Redesigning an antibody Fv against a ParE protein, one design at a time

The target is the plasmid stabilization system protein ParE from Verrucomicrobiaceae; the chain used here may be one domain of it: MKIPVVILAGAESDIQHIYNRLSDQRDGAGDDFMEQLGGVIRQLEIFPQSAPQRMLGFRRALVPGYVYGLYYQIEPRGIMVHLIADLRQDPDMLLQKLRERLE
The starting binder is an antibody Fv with two chains, VH and VL, each numbered sequentially from its first residue: VH: QVKLVESGGGVVQPGRSLRLSCEASGFRVPLVAIHWVRQAPGKGLEWVAVILPFGGYTYYADSVKGRFTISRDNSKNTVFMQMDSLRAEDTAVYYCHREDATPRDLIAYWGQGTLVTVSS VL: DIQMTQSPSTLSASVGDRVTITCRASQSVGNYLAWYQQKAGKAPKLLIYKASKLASGVPSRFSGSGSETDFTLTISSLQPDDVATYYCQQDLTFPFTFGQGTKVEIK

Computed backbone of the complex, before any changes:
Amino acid sequence: MKIPVVILAGAESDIQHIYNRLSDQRDGAGDDFMEQLGGVIRQLEIFPQSAPQRMLGFRRALVPGYVYGLYYQIEPRGIMVHLIADLRQDPDMLLQKLRERLE
Amino acid sequence: QVKLVESGGGVVQPGRSLRLSCEASGFRVPLVAIHWVRQAPGKGLEWVAVILPFGGYTYYADSVKGRFTISRDNSKNTVFMQMDSLRAEDTAVYYCHREDATPRDLIAYWGQGTLVTVSS
Amino acid sequence: DIQMTQSPSTLSASVGDRVTITCRASQSVGNYLAWYQQKAGKAPKLLIYKASKLASGVPSRFSGSGSETDFTLTISSLQPDDVATYYCQQDLTFPFTFGQGTKVEIK
């Protein structure tokens, strides 16, 4: 049985912002990002522990072809996606974002 | 301003088909699970089906499995439910809904419902 | 499938009364239990999620308790606006089954 993925409100907002920014840079880039992200989601539905654990008990999956990481936690109900973030940013800022998403 | 609007209900004879639509605004349908819930006249709520984010995995209640098919058209920002081999017991108001969740809060969004009547 | 059984089916009480509705799951759902209020002709309204968390905009006279298989919705002081049918729903695993409903009336 596949485990459902839940895109939490913060992560939903992250995706919308990333989509818009990529689409503004190049026609079709936002759509390509969505396709790659969908592939990550499908992988997680089958292999929820496939991504390694990182900070604050989050697991981080990489979006192929992009510099974004998808941060999630596994719960009895499903895979809870809290944050999608640019991995090139300051690690302390990223940690702070993750803390905020848990609150 | 998240909104969900159902359409496509009507009166049909048993054995016929209908396609329901759930048109979304204020969000993108691939990002969230969209559920269908129905309520027969004078009866309780019955969960019917879901389409999951991205990948499009679907689950159905046993009462409709094999007869109903939920799908998504991202270009129209719309979820569909194709209802085949309709029976009298499928008569209900059909709602689509989504949840907007954070760790500390949950907002449930529901459409207004669309009535399906299956009678001869 | 997880069966959700509500009790009572119908409840009559006076304004100001404490009202208690119970919901039992056929197997453990942890705290993945929601309560909905539905007034005639309208879509359901979420009251409680995760068994005990009050949804935004819901009056504080509503509260939820319980875990695993046994859950309770409490209205501390029944108001005329609370006349409705109430449903529990487990949201741990598909199908996300509802209880059969409890109709609350004013005497």
């Amino acid at each position: 049985m596949k485990i459902p993925v839940v895109i939490l409100a913060g992560a939903e907002s992250d995706i919308q912002h990333i989509y818009n920014r990529l689409s503004d840079q190049r026609d079709g880039a936002g759509d390509d990002f969505m396709e790659q992200l969908g592939g990550v989601i499908r992988q997680l539905e089958i292999f929820p522990q496939s991504a390694p654990q990182r900070m604050l008990g989050f697991r981080r999956a990489l979006v192929p072809g992009y510099v974004y990481g998808l941060y999630y936690q596994i719960e009895p109900r499903g895979i809870m996606v809290h944050l999608i973030a640019d991995l090139r940013q300051d690690p302390d800022m990223l940690l702070q974002k993750l803390r905020e998403r848990l609150e | 301003q998240v909104k969900l609007v159902e359409s496509g209900g009507g009166v049909v004879q048993p054995g016929r088909s209908l396609r329901l639509s759930c048109e979304a605004s204020g969000f993108r349908v691939p990002l969230v699970a969209i559920h269908w819930v129905r309520q027969a006249p004078g009866k309780g709520l019955e969960w019917v089906a879901v389409i999951l984010p991205f990948g499009g995995y679907t689950y159905y209640a046993d009462s409709v499995k094999g007869r109903f098919t939920i799908s998504r058209d991202n270009s129209k920002n719309t979820v569909f439910m194709q209802m085949d081999s309709l029976r009298a017991e499928d008569t209900a108001v059909y709602y689509c809904h989504r949840e907007d969740a954070t760790p500390r809060d949950l907002i449930a969004y529901w459409g207004q419902g669309t009535l399906v009547t299956v009678s001869s | 499938d997880i069966q959700m059984t509500q009790s009572p089916s119908t409840l009559s009480a006076s304004v100001g009364d404490r009202v208690t509705i119970t919901c039992r799951a056929s197997q453990s759902v942890g705290n993945y239990l929601a309560w909905y209020q539905q007034k005639a002709g309208k879509a359901p309204k979420l009251l409680i999620y995760k068994a005990s968390k009050l949804a935004s905009g819901v009056p504080s006279r509503f509260s939820g308790s319980g875990s695993e298989t046994d859950f309770t919705l409490t209205i501390s002081s029944l108001q005329p606006d609370d006349v409705a049918t109430y449903y529990c729903q487990q949201d741990l695993t598909f199908p996300f089954t509802f209880g059969q409903g409890t109709k609350v009336e004013i005497k």
Every structure and every gain, loss or neutral result described below is a computational estimate, not a measurement.

1. Problem: Tyr32 sits in CDR-L1 of the VL. What happens when this large aromatic side chain gives way to a small polar amide, Y32N? Solution: Predicted binding is far weaker, and the starting design remains the template. In the template, VL Tyr32 packs against target Pro76 and Arg77. With Asn32 the model no longer places the interface with confidence, so no new contacts can be read. The likely reason is that Asn is too small to replace the aromatic surface that covered these two target residues.

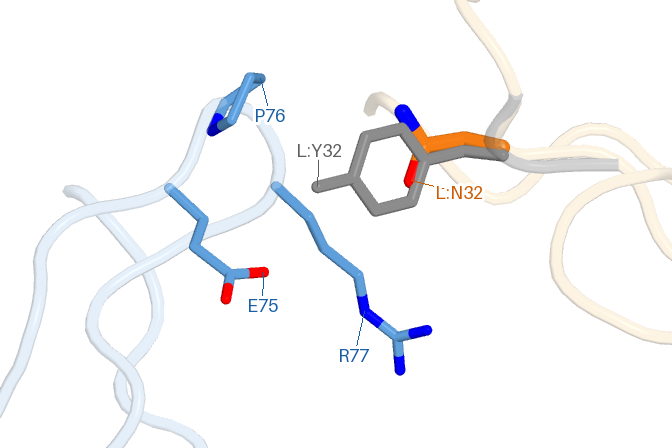
Close-up of VL Y32N laid onto the earlier design's pose, near target Glu75, Pro76 and Arg77, with the old side chain in gray, the new one in orange and the target residues in blue. These views use one predicted model apiece and draw its polar contacts as dashes; the description keeps to bonds found in a majority of the models.

2. Problem: VH Phe54 is in CDR-H2. Can a smaller, non-aromatic but still greasy side chain do its job, as in F54L? Solution: The design strongly underperforms the template in silico, so the template is unchanged. VH Phe54 packs on target Met34, Leu37, Gly38 and Ile41, a largely nonpolar patch. The model gives no trustworthy placement for Leu54. Leucine keeps the hydrophobic character, so the loss probably reflects its smaller size, its missing ring, or both.

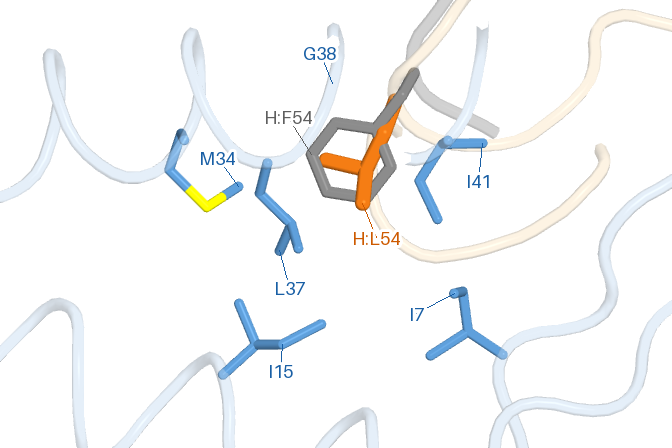
Close-up of VH F54L with target Ile7, Ile15, Met34, Leu37, Gly38 and Ile41.

3. Problem: What if both aromatic positions change but stay aromatic, with VH F54Y + VL Y32W? Solution: Predicted affinity drops sharply, and the template is kept. Neither VH Tyr54 nor VL Trp32 is positioned reliably, so the contacts of VH Phe54 with the Met34 to Ile41 patch and of VL Tyr32 with target Pro76 and Arg77 cannot be shown to survive. Tyrosine brings a polar hydroxyl to a mostly nonpolar patch, which may hurt, but the two replacements arrive together and the blame cannot be divided.

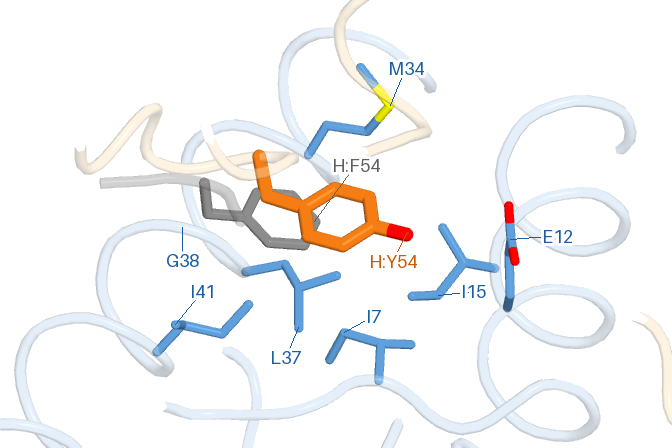
Close-up of VH F54Y with target Ile7, Glu12, Ile15, Met34, Leu37, Gly38 and Ile41.

4. Problem: Two VH loops change at once in Y57T + E99I: a shorter polar residue in CDR-H2, and a greasy one in place of an acid in CDR-H3. Does the interface tolerate this? Solution: The modelled interaction gets much weaker, and the template stays in place. VH Tyr57 packs on target Lys2 and Glu45, whereas Thr57 keeps only Lys2. VH Glu99 forms a salt bridge with target Arg77, whereas Ile99 has no lasting contact with the target. An uncharged side chain cannot pair with Arg77, a plausible part of the loss, though the design does not separate the two effects.

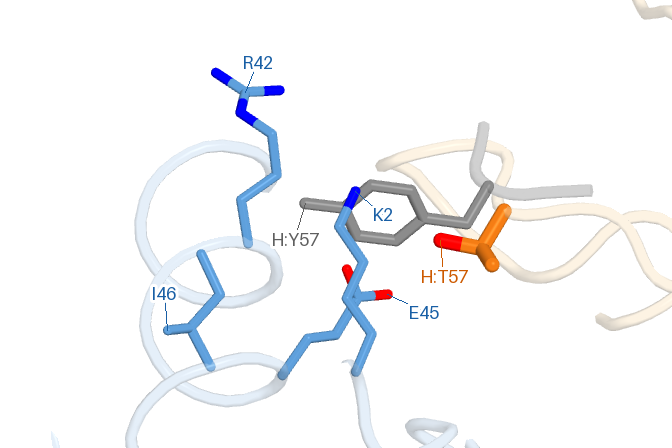
Close-up of VH Y57T with target Lys2, Arg42, Glu45 and Ile46.

5. Problem: Would a bigger aromatic side chain fill the CDR-H2 site better, as in VH F54W? Solution: No; predicted binding falls a long way, and the template is not replaced. VH Phe54 touches target Met34, Leu37, Gly38 and Ile41, while Trp54 has no pose the model is sure of. Trp is aromatic and largely nonpolar, so its extra bulk is the simplest suspect.

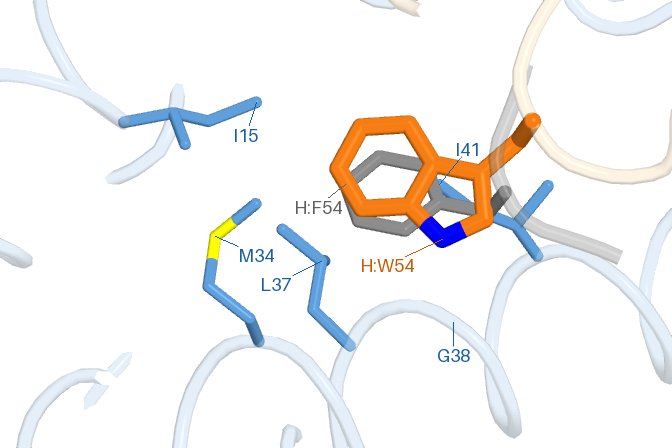
Close-up of VH F54W with target Ile15, Met34, Leu37, Gly38 and Ile41.

6. Problem: VH A101R + VL T93I puts a long basic side chain in CDR-H3 and a greasy one in CDR-L3. How does the pair fare? Solution: It is heavily outperformed by the template, which carries on. VH Ala101 shares a backbone-to-backbone hydrogen bond with target Ala9, and VL Thr93 has no steady contact with the target. Neither new residue is placed with confidence. Arg101 would bring positive charge to a region that already holds target Arg77, and repulsion may contribute, but the share of each replacement is unknown.

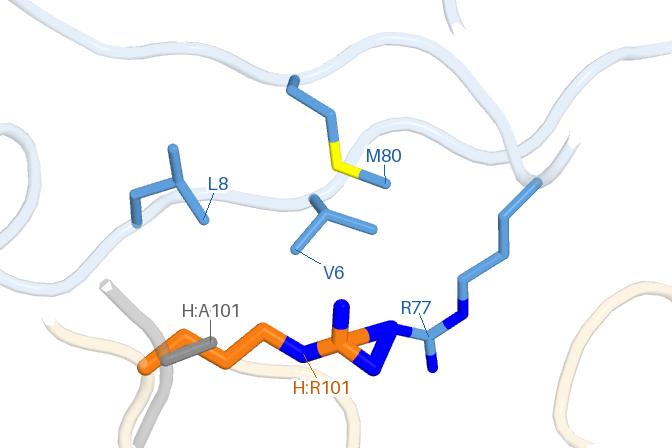
Close-up of VH A101R with target Val6, Leu8, Arg77 and Met80.

7. Problem: What follows from a large aromatic in CDR-H2 and a polar amide in CDR-L3, VH P53F + VL L92Q? Solution: Predicted affinity decreases greatly, and the template holds. VH Pro53 packs on target Ile7, and VL Leu92 packs on target Pro76. The model settles on no dependable position for Phe53 or Gln92. Gln is a poorer match than Leu for a nonpolar proline, and Phe is much bulkier than Pro; either could matter.

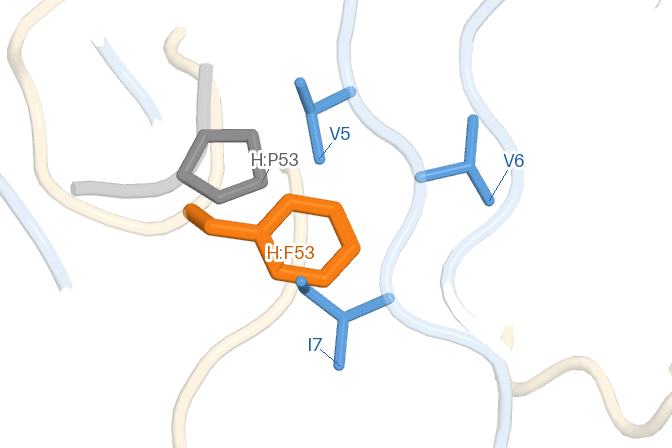
Close-up of VH P53F laid onto the earlier design's pose, with target Val5, Val6 and Ile7.

8. Problem: VH Y59D + VL T93M trades a CDR-H2 aromatic for a short acid and a small CDR-L3 residue for a longer, greasier one. Is that acceptable? Solution: In silico the design falls far behind, and the template is retained. The side chain of VH Tyr59 hydrogen-bonds to the backbone of target Lys2, while VL Thr93 makes no steady contact. Both replacements lack a confident placement. Asp is shorter than Tyr and may not reach the same partner, but the contacts alone do not settle the cause.

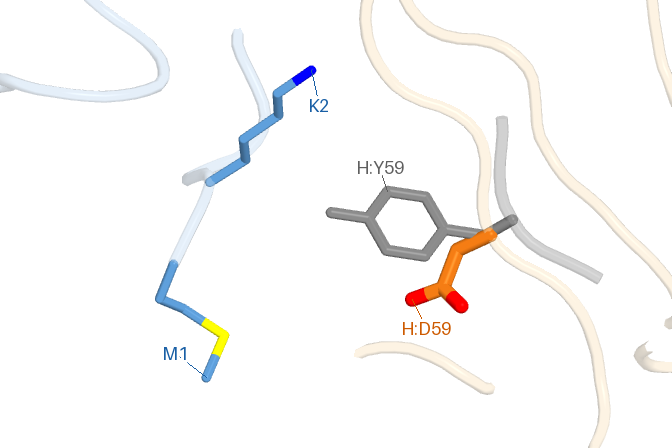
Close-up of VH Y59D with target Met1 and Lys2.

9. Problem: What does an acidic side chain do at the CDR-H3 position held by alanine, VH A101E? Solution: Predicted binding is improved, and this design becomes the new template. VH Glu101 keeps the backbone hydrogen bond with target Ala9, packs on target Leu8 and forms a salt bridge with target Arg77. The bridges that VH Glu99 and VL Asp91 made with Arg77 disappear, VL Leu92 now packs on Arg77, and VL Lys50 comes near it with like charge. Opposite charge at position 101 probably helps, since this is the only replacement.

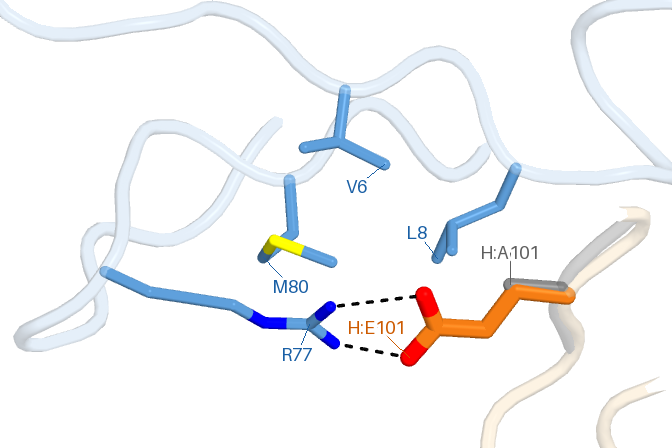
Close-up of VH A101E with target Val6, Leu8, Arg77 and Met80.

10. Problem: Can a long, uncharged side chain stand in for the CDR-H3 arginine, VH R98M? Solution: The modelled interaction weakens severely, so the template with Glu101 goes forward. VH Arg98 forms a salt bridge with target Glu12. Met98 is not confidently posed, and having no charge, it cannot make that bridge. Losing this pairing is the likeliest explanation.

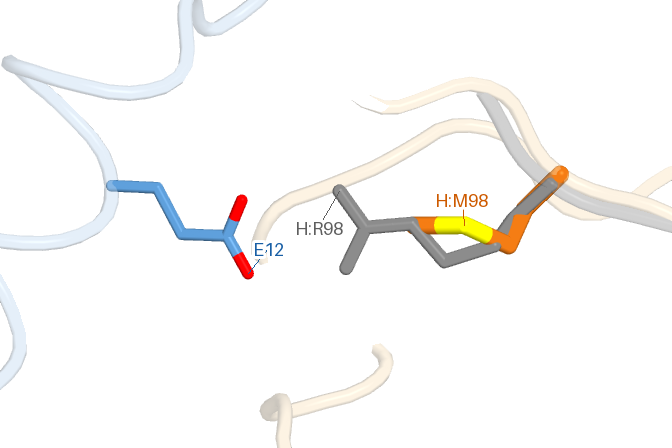
Close-up of VH R98M laid onto the earlier design's pose, with target Glu12.

11. Problem: VH V32T in CDR-H1 swaps one small side chain for another of similar size but more polar. Does it matter? Solution: Predicted binding is much reduced, and the template does not change. VH Val32 only grazes target Glu12, and Thr32 has no steady contact at all. So small a change in contact does not account for so large a drop, and the cause stays open.

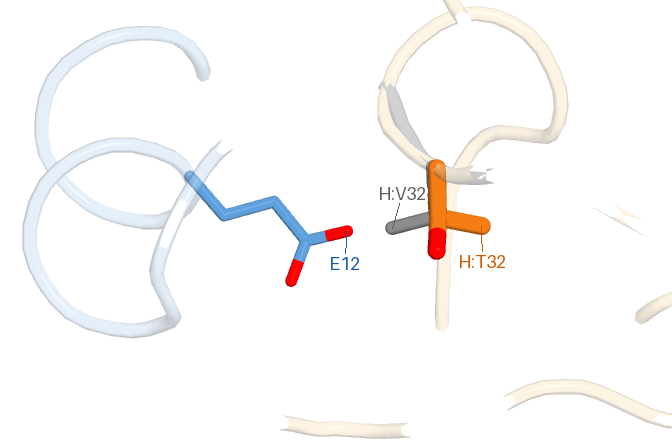
Close-up of VH V32T with target Glu12.

12. Problem: What if CDR-H2 loses a side chain entirely while CDR-L3 gains a charged one, VH Y57G + VL L92R? Solution: The template wins by a wide margin in silico and is carried on. VH Tyr57 hydrogen-bonds to target Lys2 and packs on Lys2 and Glu45; Gly57 just brushes Lys2. VL Leu92 packs on target Pro76 and Arg77; Arg92 touches both only lightly. Lost packing and like charge beside Arg77 may each play a part.

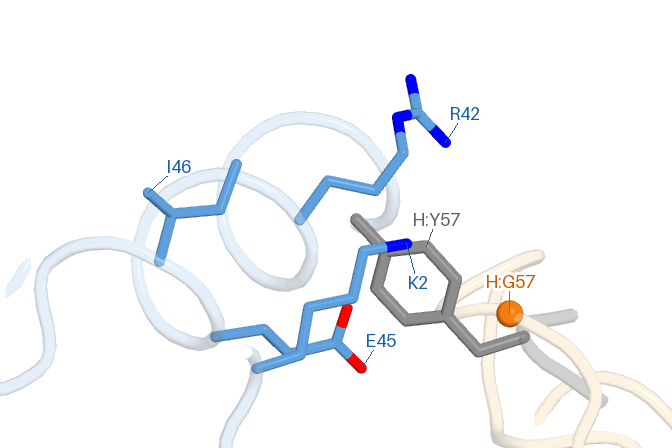
Close-up of VH Y57G with target Lys2, Arg42, Glu45 and Ile46.

13. Problem: VH P30L + Y57T puts a greasy side chain in CDR-H1 and a short polar one in CDR-H2. What is the result? Solution: The design outperforms its predecessor in silico and takes over as the template. VH Pro30 has no steady contact, while Leu30 lightly touches target Met34, a nonpolar match. VH Tyr57 gives up its hydrogen bond to target Lys2 and its packing, and Thr57 only skims Lys2 and Glu45. These contacts do not explain the gain, nor which replacement brings it.

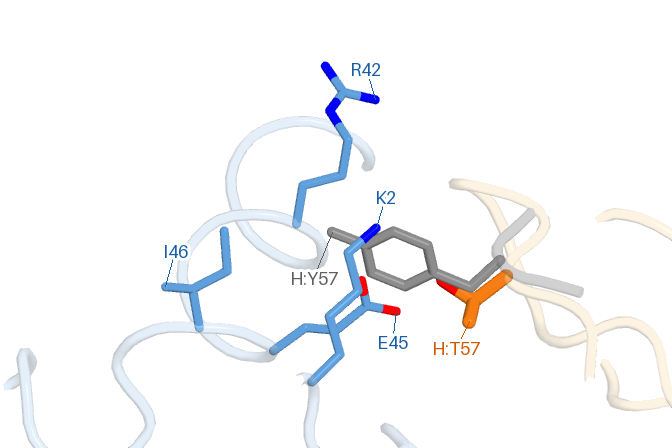
Close-up of VH Y57T with target Lys2, Arg42, Glu45 and Ile46.

14. Problem: Two charged CDR-H3 residues change together in VH R98D + E101T. Does the loop still work? Solution: Predicted affinity falls steeply, and the template survives. VH Asp98 has no steady contact, so the salt bridge of Arg98 with target Glu12 is gone. VH Thr101 packs on target Val6 but loses Leu8, Ala9 and the bridge to Arg77. VH Glu99 regains a salt bridge with Arg77, and the backbone of VL Asp91 hydrogen-bonds to it, yet VH Pro103 no longer packs on target Leu102. Asp98 is acidic like Glu12, which likely adds to the harm.

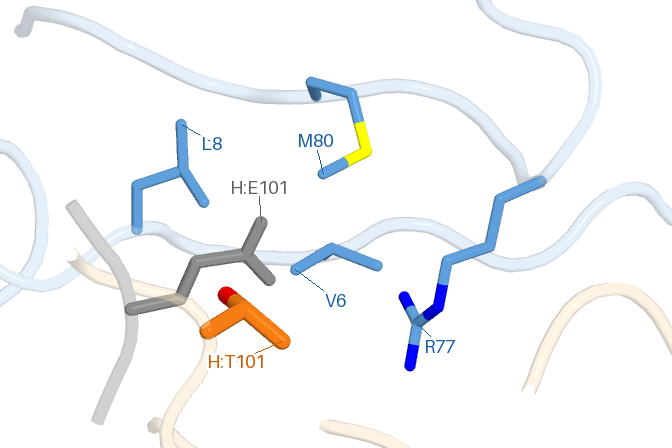
Close-up of VH E101T with target Val6, Leu8, Arg77 and Met80.

15. Problem: VH G55S + VL D91N adds a small hydroxyl side chain in CDR-H2 and neutralizes an acid in CDR-L3. Which way does it go? Solution: Predicted binding is stronger, and the design becomes the template. VH Gly55 merely grazes target Arg42, while Ser55 hydrogen-bonds to target Glu45. VL residue 91 lightly touches target Arg77 both before and after. The new polar contact is a reasonable source of the gain, but the replacements are not tested apart.

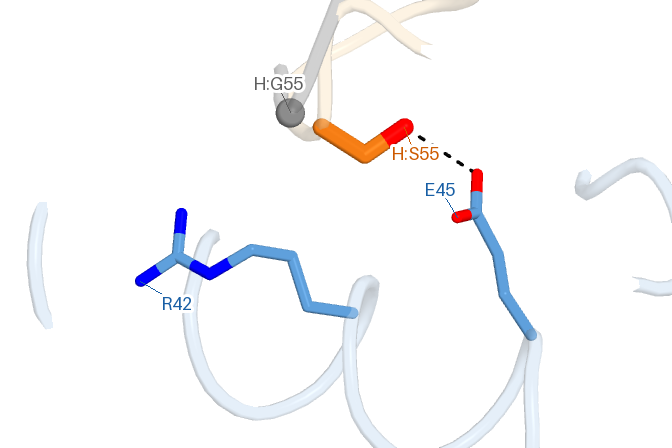
Close-up of VH G55S with target Arg42 and Glu45.

16. Problem: What if VH loses two charges, one in CDR-H1 and one in CDR-H3, through R28A + E101L? Solution: The modelled interaction is weaker, and the template stands. VH Arg28 lightly touches target Gln16, Tyr19 and Met34; Ala28 reaches only Gln16. VH Leu101 packs on target Val6 but gives up Leu8, Ala9 and the salt bridge with Arg77. VL Phe96 gains packing on Arg77, evidently without making up the difference. Loss of charge pairing probably contributes, alongside an unknown effect from position 28.

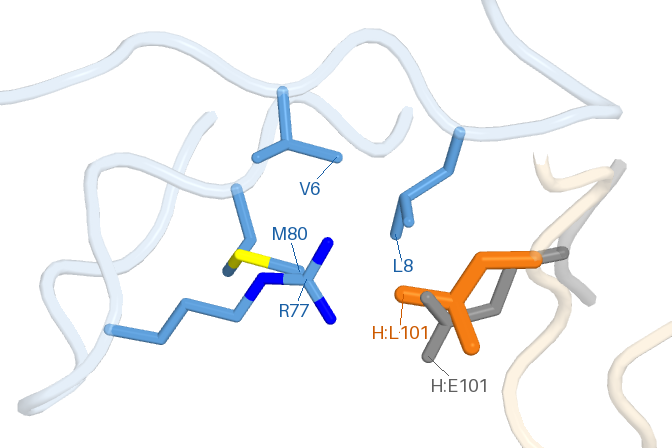
Close-up of VH E101L with target Val6, Leu8, Arg77 and Met80.

The overall best is design 15, which carries VH P30L, G55S, Y57T and A101E with VL D91N, and whose predicted binding is far stronger than that of the starting design: VH: QVKLVESGGGVVQPGRSLRLSCEASGFRVLLVAIHWVRQAPGKGLEWVAVILPFSGTTYYADSVKGRFTISRDNSKNTVFMQMDSLRAEDTAVYYCHREDETPRDLIAYWGQGTLVTVSS VL: DIQMTQSPSTLSASVGDRVTITCRASQSVGNYLAWYQQKAGKAPKLLIYKASKLASGVPSRFSGSGSETDFTLTISSLQPDDVATYYCQQNLTFPFTFGQGTKVEIK

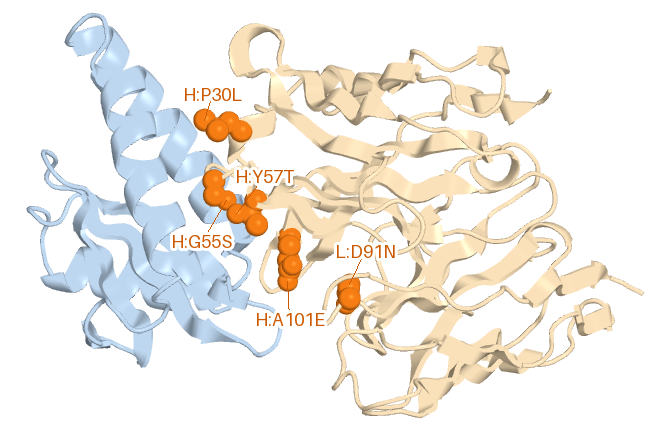
The whole final complex, with the target in pale blue, the binder in pale orange and the side chains that differ from the start as orange spheres.

What this target wants from a binder, as far as the predictions show, begins with a phenylalanine at VH 54. It packs on a mostly nonpolar patch of target Ile15, Met34, Leu37, Gly38 and Ile41. Leu and Trp each fail there alone, and Tyr fails alongside a second change, so both size and greasiness seem to count.

Charge matters next. The predictions favor a basic residue at VH 98 to pair with target Glu12; neutral Met fails alone, and acidic Asp fails in a pair. They favor an acid at VH 101 to pair with target Arg77. Glu helps there by itself, while Arg, Thr and Leu all appear in losing designs, each with a partner replacement.

On the VL, Tyr32 covers target Pro76 and Arg77 and is best kept aromatic, though Trp, tried only in a pair, does not rescue it. Leu92 packs on the same two residues, and polar Gln and charged Arg both sit in losing pairs, so a greasy side chain looks safer.

Near target Glu45, small polar residues are compatible with the best design, in which VH Ser55 and Thr57 both hydrogen-bond to it. Thr57 appears in one losing pair and one winning pair, so its own value is uncertain. VH Val32 is a caution: it barely meets the target, yet changing it to Thr is predicted to be costly. The predictions advise against putting more positive charge near Arg77, removing the partner of Glu12, or resizing the side chain at VH 54.